The target is a DUF305 domain-containing protein from Bordetella.

Target sequence: MPTQAQQTAAPAGGAVSAQHDKAMGELAGADKDFLENAAQSGHFEIEGSKLALEKSGNADVKTFAQKMIDEHGKVGAALAALAKQKGYDAPSGPSLMQQAKLKTLDMSDDGFDKRYAEMVGVTAHEDAVTLFRKASEEAKDPDVKAFAAKTLPALKEHLTASRALQSKVGGGK

Starting nanobody, numbered sequentially along the chain like the target: QVQLVESGGGLVQAEGSLRLSCLVSGDISGSFFMGWYRQAPGKQREFVARILSYLLIRYADSVRGRFTISKDNSKKTLYLQMGSLQPEDTAVYYCRLIDYGDYWGQGTQVTVSS

Folding the sequences together gives this model.
């Protein structure tokens, strides 16, 4: 449902509502920032990996890219559902900075595989692991905290796989 | 299941124009890659144009300035407007979708007579 999620819930029905609104305001800070950044990062992974399926002739890159599309797609759907449950419409695409990175990646030809493995593979997953680890430890909303903790192992596996891919495309190209 | 159906091919004289369409059926995300490829007789399939977003549009050098790719998300349709057609543009043109899978259409024949 496309709603104006930024509209504040002006009416408060009592002390419980006021405490809930204040707690949601505090959670909307760091917890909302997590949901926003996590959604943007997932879209970045998916779009970068679609470029890889288009541009790469390397079977290892294509296998990794398909895995990123599939798994970040599932994570992204779960994240969007959680965000909606909390009254937040998560971003539907990468950040402006991430879009610029995708444009740079798209302009690569001979060095595409190496740049993809570094930018979309290793660097993005290092950032994602840091982001999700922090939320798994510090998020105030218990559903956000649980989501981060549940997702973190898959991101660590992705990071390991991305480092292996980086070694293959750096050594074989 | 996702299916792609191309249309709009045909026979046209050199310097003429054609508009190809590719209708997508099935569940697709809001951020999907679509593109056009072509295969001339005896040649390998080659890239023509692709759109992921309005910022990520790419053309093959051989068609830049003559072809325009676009999509209409509400109609789930990809377009290729082809102008200044030459005999070397003769090929079967294929629509491609990269979303949760990598899908190809059946192709539509474009023939440019001199």
């Amino acid at each position: 449902m496309p709603t104006q999620a930024q509209q504040t819930a002006a009416p408060a029905g009592g002390a419980v509502s006021a405490q809930h609104d204040k707690a949601m305001g505090e959670l909307a800070g760091a917890d909302k920032d997590f949901l926003e950044n996590a959604a943007q990062s997932g879209h970045f992974e998916i779009e970068g990996s679609k470029l890889a399926l288009e541009k790469s002739g390397n079977a290892d890159v294509k296998t990794f890219a398909q895995k990123m599309i599939d798994e970040h797609g599932k994570v992204g759907a779960a994240l969007a559902a959680l965000a909606k449950q909390k009254g937040y419409d998560a971003p539907s695409g990468p950040s402006l900075m991430q879009q610029a990175k995708l444009k740079t990646l798209d302009m690569s030809d001979d060095g595409f595989d190496k740049r993809y493995a570094e930018m979309v593979g290793v660097t993005a997953h290092e950032d994602a692991v840091t982001l999700f680890r922090k939320a798994s430890e510090e998020a105030k909303d218990p559903d956000v905290k649980a989501f981060a903790a549940k997702t973190l192992p898959a991101l660590k596996e992705h990071l390991t796989a991305s480092r292996a891919l980086q070694s293959k495309v750096g050594g074989g190209k | 299941q996702v299916q792609l159906v191309e249309s709009g091919g045909g026979l046209v004289q050199a310097e003429g124009s054609l508009r190809l369409s590719c209708l997508v059926s099935g569940d697709i995300s809001g951020s999907f890659f679509m593109g056009w490829y072509r295969q001339a007789p005896g040649k390998q399939r080659e890239f023509v144009a692709r759109i992921l977003s309005y910022l990520l549009i790419r053309y093959a050098d051989s068609v830049r300035g003559r072809f325009t790719i676009s999509k209409d998300n509400s109609k789930k349709t990809l377009y290729l407007q082809m102008g200044s057609l030459q005999p070397e543009d003769t090929a079967v043109y294929y629509c491609r979708l990269i979303d949760y899978g990598d899908y190809w259409g059946q192709g539509t024949q474009v023939t440019v007579s001199s």

Nothing here rests on binding measurements; every structure and outcome is a computed prediction.

Q: The first trial puts valine in place of Ile98, in the binder's CDR3. What happens?

A: Predicted affinity is lower, and the variant cannot be placed reliably on the target. Isoleucine packs against the target's Lys50, Leu53 and Glu54, and valine, one carbon smaller, may fill that space less well. The starting design remains the running best.

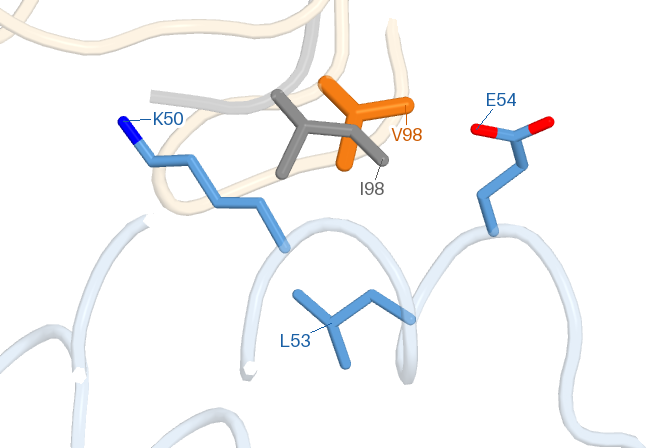
Valine in place of Ile98 beside target Lys50, Leu53 and Glu54, with the old side chain gray, the new one orange and target residues blue. These views use one predicted model apiece and draw its polar contacts as dashes; a bond that most other predictions lack is treated as absent in the text.

Q: What about arginine in place of Ser31, in CDR1?

A: This is expected to hurt. Serine hydrogen-bonds to target Glu47 and, through its backbone, to target Lys50. Arginine could in principle pair with the glutamate, but its bulk may not suit the site; the modelled complex is too uncertain to tell.

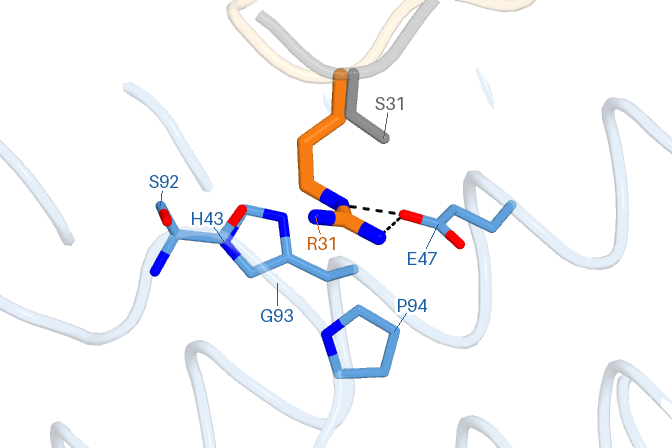
Arginine in place of Ser31, with target His43, Glu47 and Pro94.

Q: How does asparagine in place of Arg96, in CDR3, fare?

A: Predicted affinity is lower, with no dependable binding geometry. Arginine only grazes target Leu53 and Glu54, though its positive charge may be useful near that glutamate.

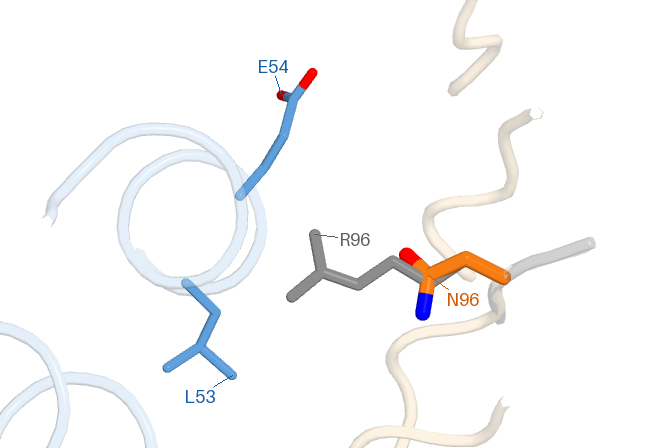
Asparagine in place of Arg96, overlaid on the earlier design's pose near target Leu53 and Glu54.

Q: What does aspartate in place of Ile98 do?

A: It is expected to hurt, and again the variant's placement is uncertain. A charged group probably substitutes poorly for isoleucine's nonpolar contact with target Leu53, and target Glu54 could repel it despite the neighbouring Lys50.

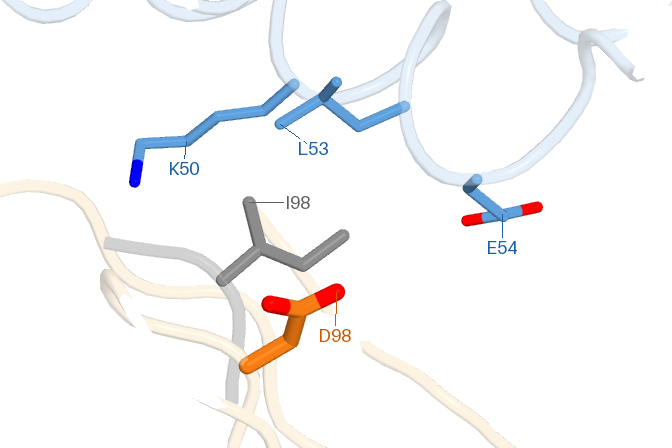
Aspartate in place of Ile98, with target Lys50, Leu53 and Glu54.

Q: And phenylalanine in place of Tyr100, in CDR3?

A: Predicted affinity is about unchanged, so the starting design stays. Tyrosine's backbone hydrogen-bonds to target Gln66, whereas phenylalanine only brushes Gln66, Ile69 and Asp70. The tyrosine hydroxyl appears to contribute little.

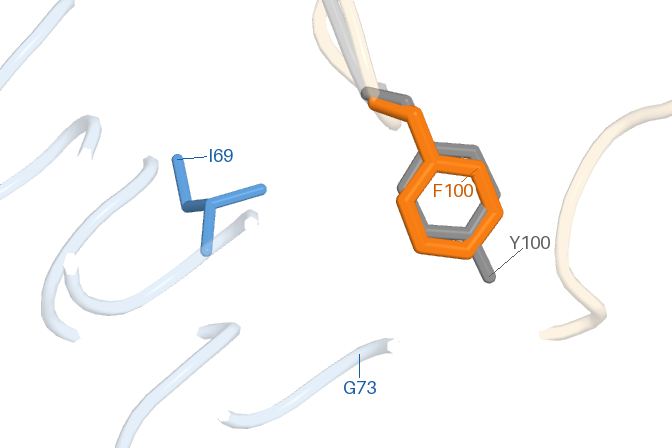
Phenylalanine in place of Tyr100, with target Ile69 and Gly73.

Q: What follows from leucine in place of Phe33, in CDR1?

A: Predicted affinity is much higher, and this becomes the running best. Phenylalanine rests on target Glu54, while leucine lies against target Lys50 and Leu51. Binder Ser29 also gains a hydrogen bond to that lysine. A leucine and the carbon stem of a lysine are plausibly better partners for a nonpolar side chain than a glutamate is.

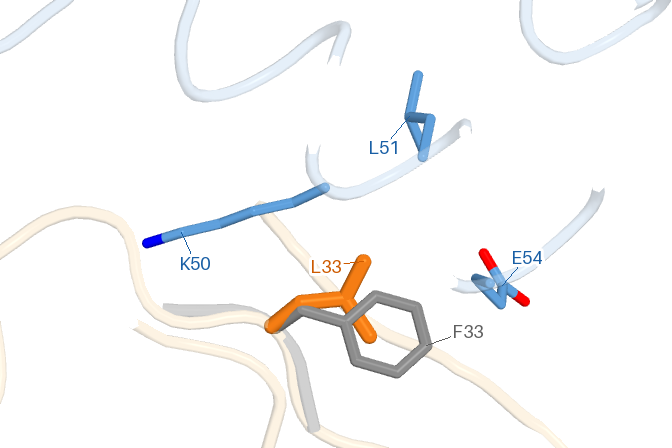
Leucine in place of Phe33, with target Lys50, Leu51 and Glu54.

Q: With Leu33 carried forward, what is the effect of histidine in place of Leu52, in CDR2?

A: Little change is predicted, and Leu52 stays. Histidine trades packing against target Glu47 and Leu51 for a hydrogen bond to Glu47. Binder Tyr54 gains contact with target Gln99 and Leu102, and binder Leu55 moves from Gln99 to Leu51. Meanwhile, binder Leu56 loses target Leu102, and binder Ser29 loses its bond to target Lys50. Gains and losses seem to cancel.

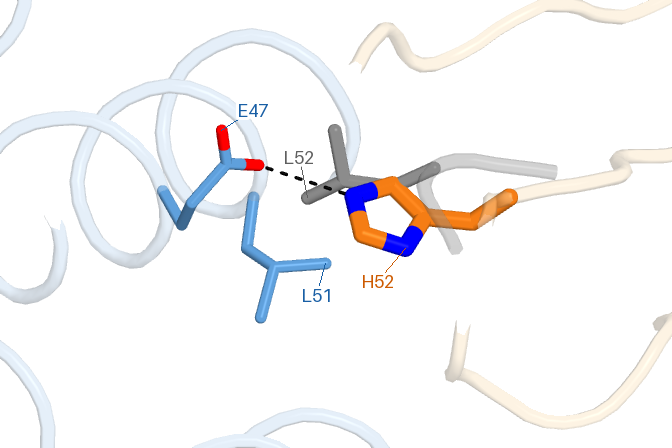
Histidine in place of Leu52, with target Glu47 and Leu51.

Q: How about isoleucine in place of Tyr54, also in CDR2?

A: The replacement is expected to help, and it joins Leu33 in the running best. Neither side chain touches the target consistently, so contacts do not explain the gain.

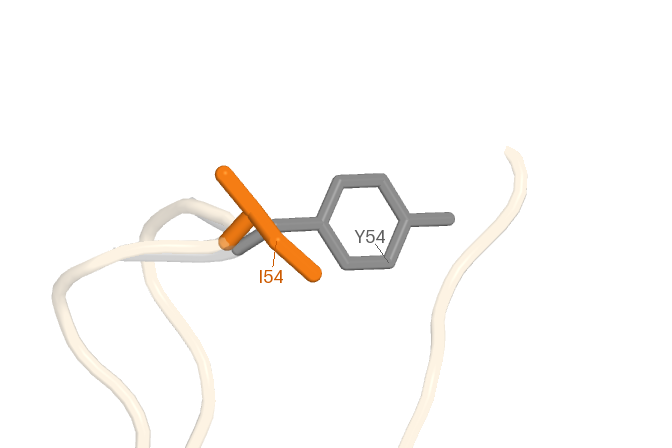
Isoleucine in place of Tyr54, with no target residue near enough to draw.

Q: The next trial puts arginine in place of Tyr100. What is the result?

A: Predicted affinity is higher, so the running best now carries Leu33, Ile54 and Arg100. The backbone hydrogen bond to target Gln66 persists, while tyrosine's contact with target Gly73 disappears. Positive charge may suit the nearby target Asp70, something neither aromatic residue offers, but no salt bridge is seen.

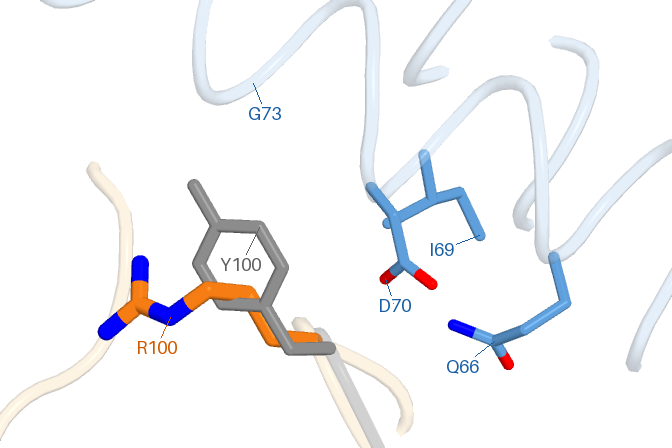
Arginine in place of Tyr100, with target Gln66, Ile69, Asp70 and Gly73.

Q: What happens with lysine in place of the binder's Arg50, in CDR2?

A: It is expected to hurt, so arginine stays. Both residues lie against target Glu54, form salt bridges with Glu54 and Asp106, and sit close to the like-charged Lys55. The differences arise around them. Binder Leu33 loses contact with target Lys50, and binder Leu52 with target Leu51. Binder Arg58 gives up its salt bridge to Glu54 for a salt bridge and a backbone hydrogen bond with Asp106. Arginine's broader charged tip may hold the surrounding interface in better alignment.

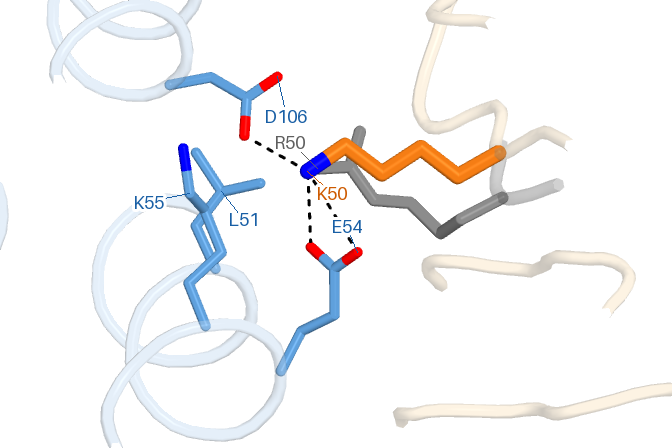
Lysine in place of Arg50, with target Leu51, Glu54, Lys55 and Asp106.

Q: What does glutamate in place of Arg96 bring?

A: Predicted affinity is much lower. Arginine's light touch on target Leu53 and Glu54 gives way to no consistent contact, and binder Arg50 is no longer close to target Lys55. These small shifts hardly explain the drop. Since asparagine is also expected to hurt here, the site probably favors positive charge near target Glu54, although arginine could also be supporting its own loop.

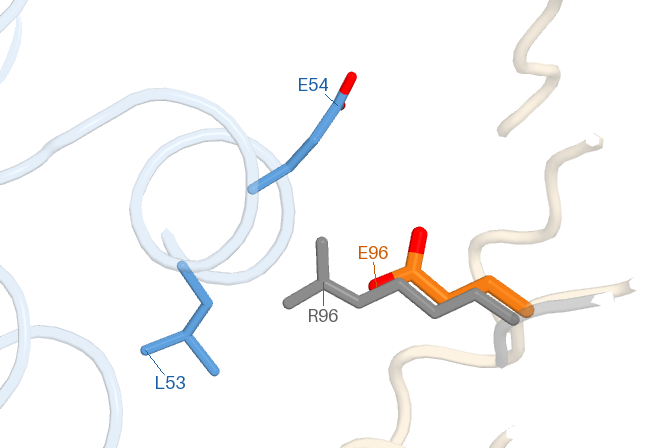
Glutamate in place of Arg96, with target Leu53 and Glu54.

Q: How does methionine in place of Ser31 compare with the running best?

A: Its predicted affinity is lower. The backbone bond to target Lys50 survives, but methionine merely leans on target Glu47, where serine makes a hydrogen bond. Together with the arginine trial, this suggests that the position suits a small polar residue.

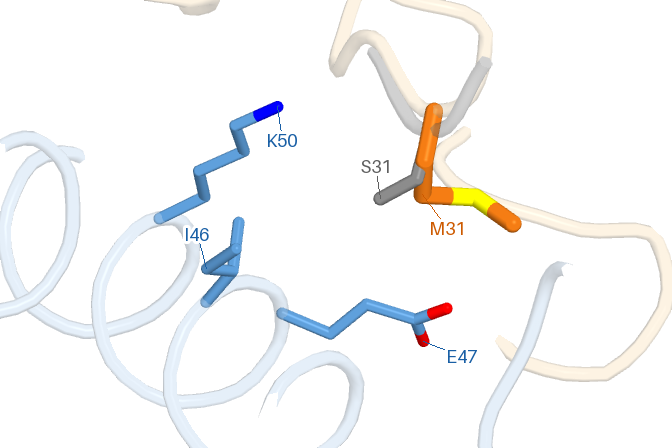
Methionine in place of Ser31, with target Ile46, Glu47 and Lys50.

Q: What comes of tyrosine in place of Leu55, in CDR2?

A: Predicted affinity stays about level, and leucine is kept. Leucine touches only target Gln99; tyrosine also reaches Glu47, Pro94 and Lys103, and hydrogen-bonds to Glu47. Binder Arg58 gains packing on target Asp106 and a bond to its backbone. However, three binder–target contacts vanish: Ser31 with Glu47, Leu52 with Leu51, and Arg58 with Glu54. The new interactions apparently just offset the ones they displace.

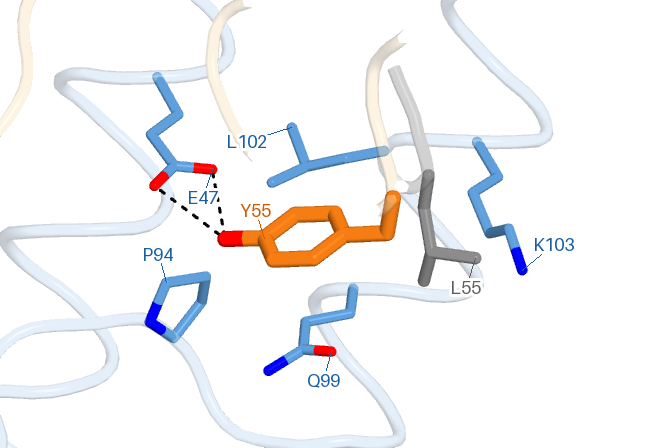
Tyrosine in place of Leu55, with target Glu47, Pro94, Gln99, Leu102 and Lys103.

Q: What does valine in place of Ile98 do alongside Leu33, Ile54 and Arg100?

A: Once more, it is expected to hurt. This time the contacts can be read: valine still meets target Lys50 and Leu53 but no longer reaches Glu54. That supports the idea that the site needs isoleucine's extra carbon.

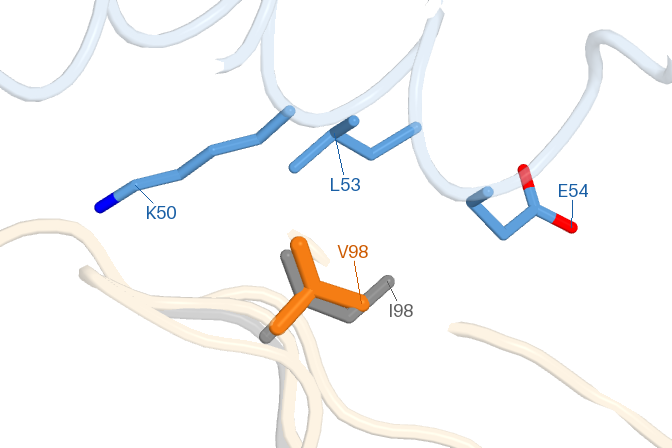
Valine in place of Ile98, with target Lys50, Leu53 and Glu54.

Q: What is the outcome with serine in place of the binder's Asp99, in CDR3?

A: Predicted affinity is much lower. Aspartate forms a salt bridge with target Lys50, whereas serine only skims Lys50 and Ile69. Binder Ser29 and Ser31 also lose their hydrogen bonds to target Lys50 and Glu47, respectively. The salt bridge may therefore steady a network that extends into CDR1.

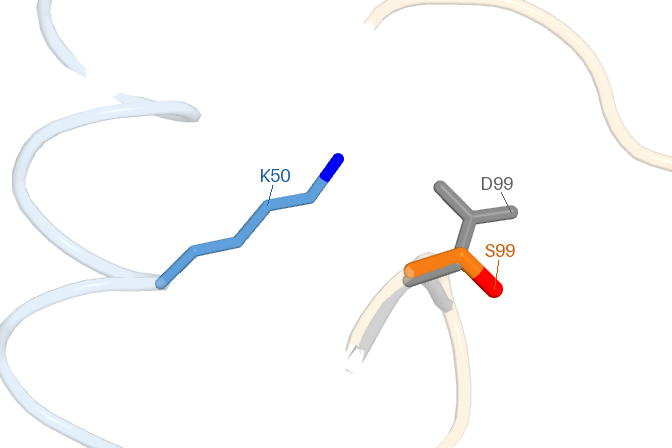
Serine in place of Asp99, with target Lys50.

The best design overall has leucine in place of Phe33, isoleucine in place of Tyr54 and arginine in place of Tyr100. Its predicted affinity is much higher than the starting design's, and its interface is modelled with confidence.

Final sequence: QVQLVESGGGLVQAEGSLRLSCLVSGDISGSFLMGWYRQAPGKQREFVARILSILLIRYADSVRGRFTISKDNSKKTLYLQMGSLQPEDTAVYYCRLIDRGDYWGQGTQVTVSS

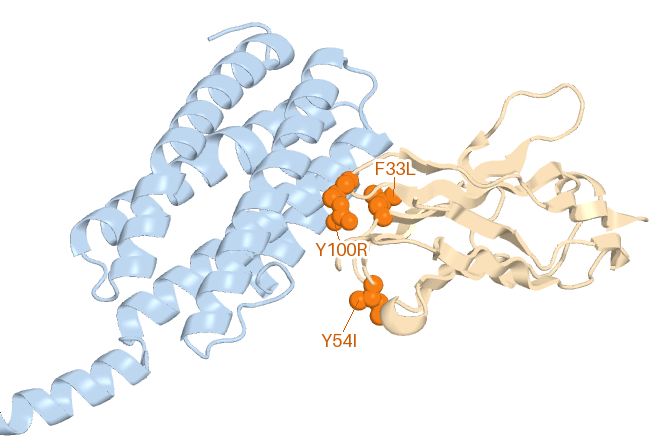
The whole final complex, with the target pale blue, the binder pale orange and side chains that differ from the start as orange spheres.

The predictions favor a binder that surrounds the helical stretch from target Glu47 to Glu54. At binder position 99 they favor a negative charge to meet target Lys50, with small hydrogen-bonding residues at 29 and 31 engaging Lys50 and Glu47. Leucine at binder position 33 and isoleucine at 98 supply the nonpolar packing, supported by Leu52, Leu55 and Leu56.

Positive charge suits the target's acidic side chains: binder Arg50 pairs with Glu54 and Asp106, and binder Arg58 with Glu54 and Asp109. Arginine is also preferred at binder positions 96 and 100, and isoleucine at 54, for less certain reasons.

In the binder, the predictions argue against long side chains at 31, smaller or acidic ones at 98, lysine at 50, and removing the charge at 96 or 99. New contacts that displace existing ones, as at 52 and 55, bring no expected gain.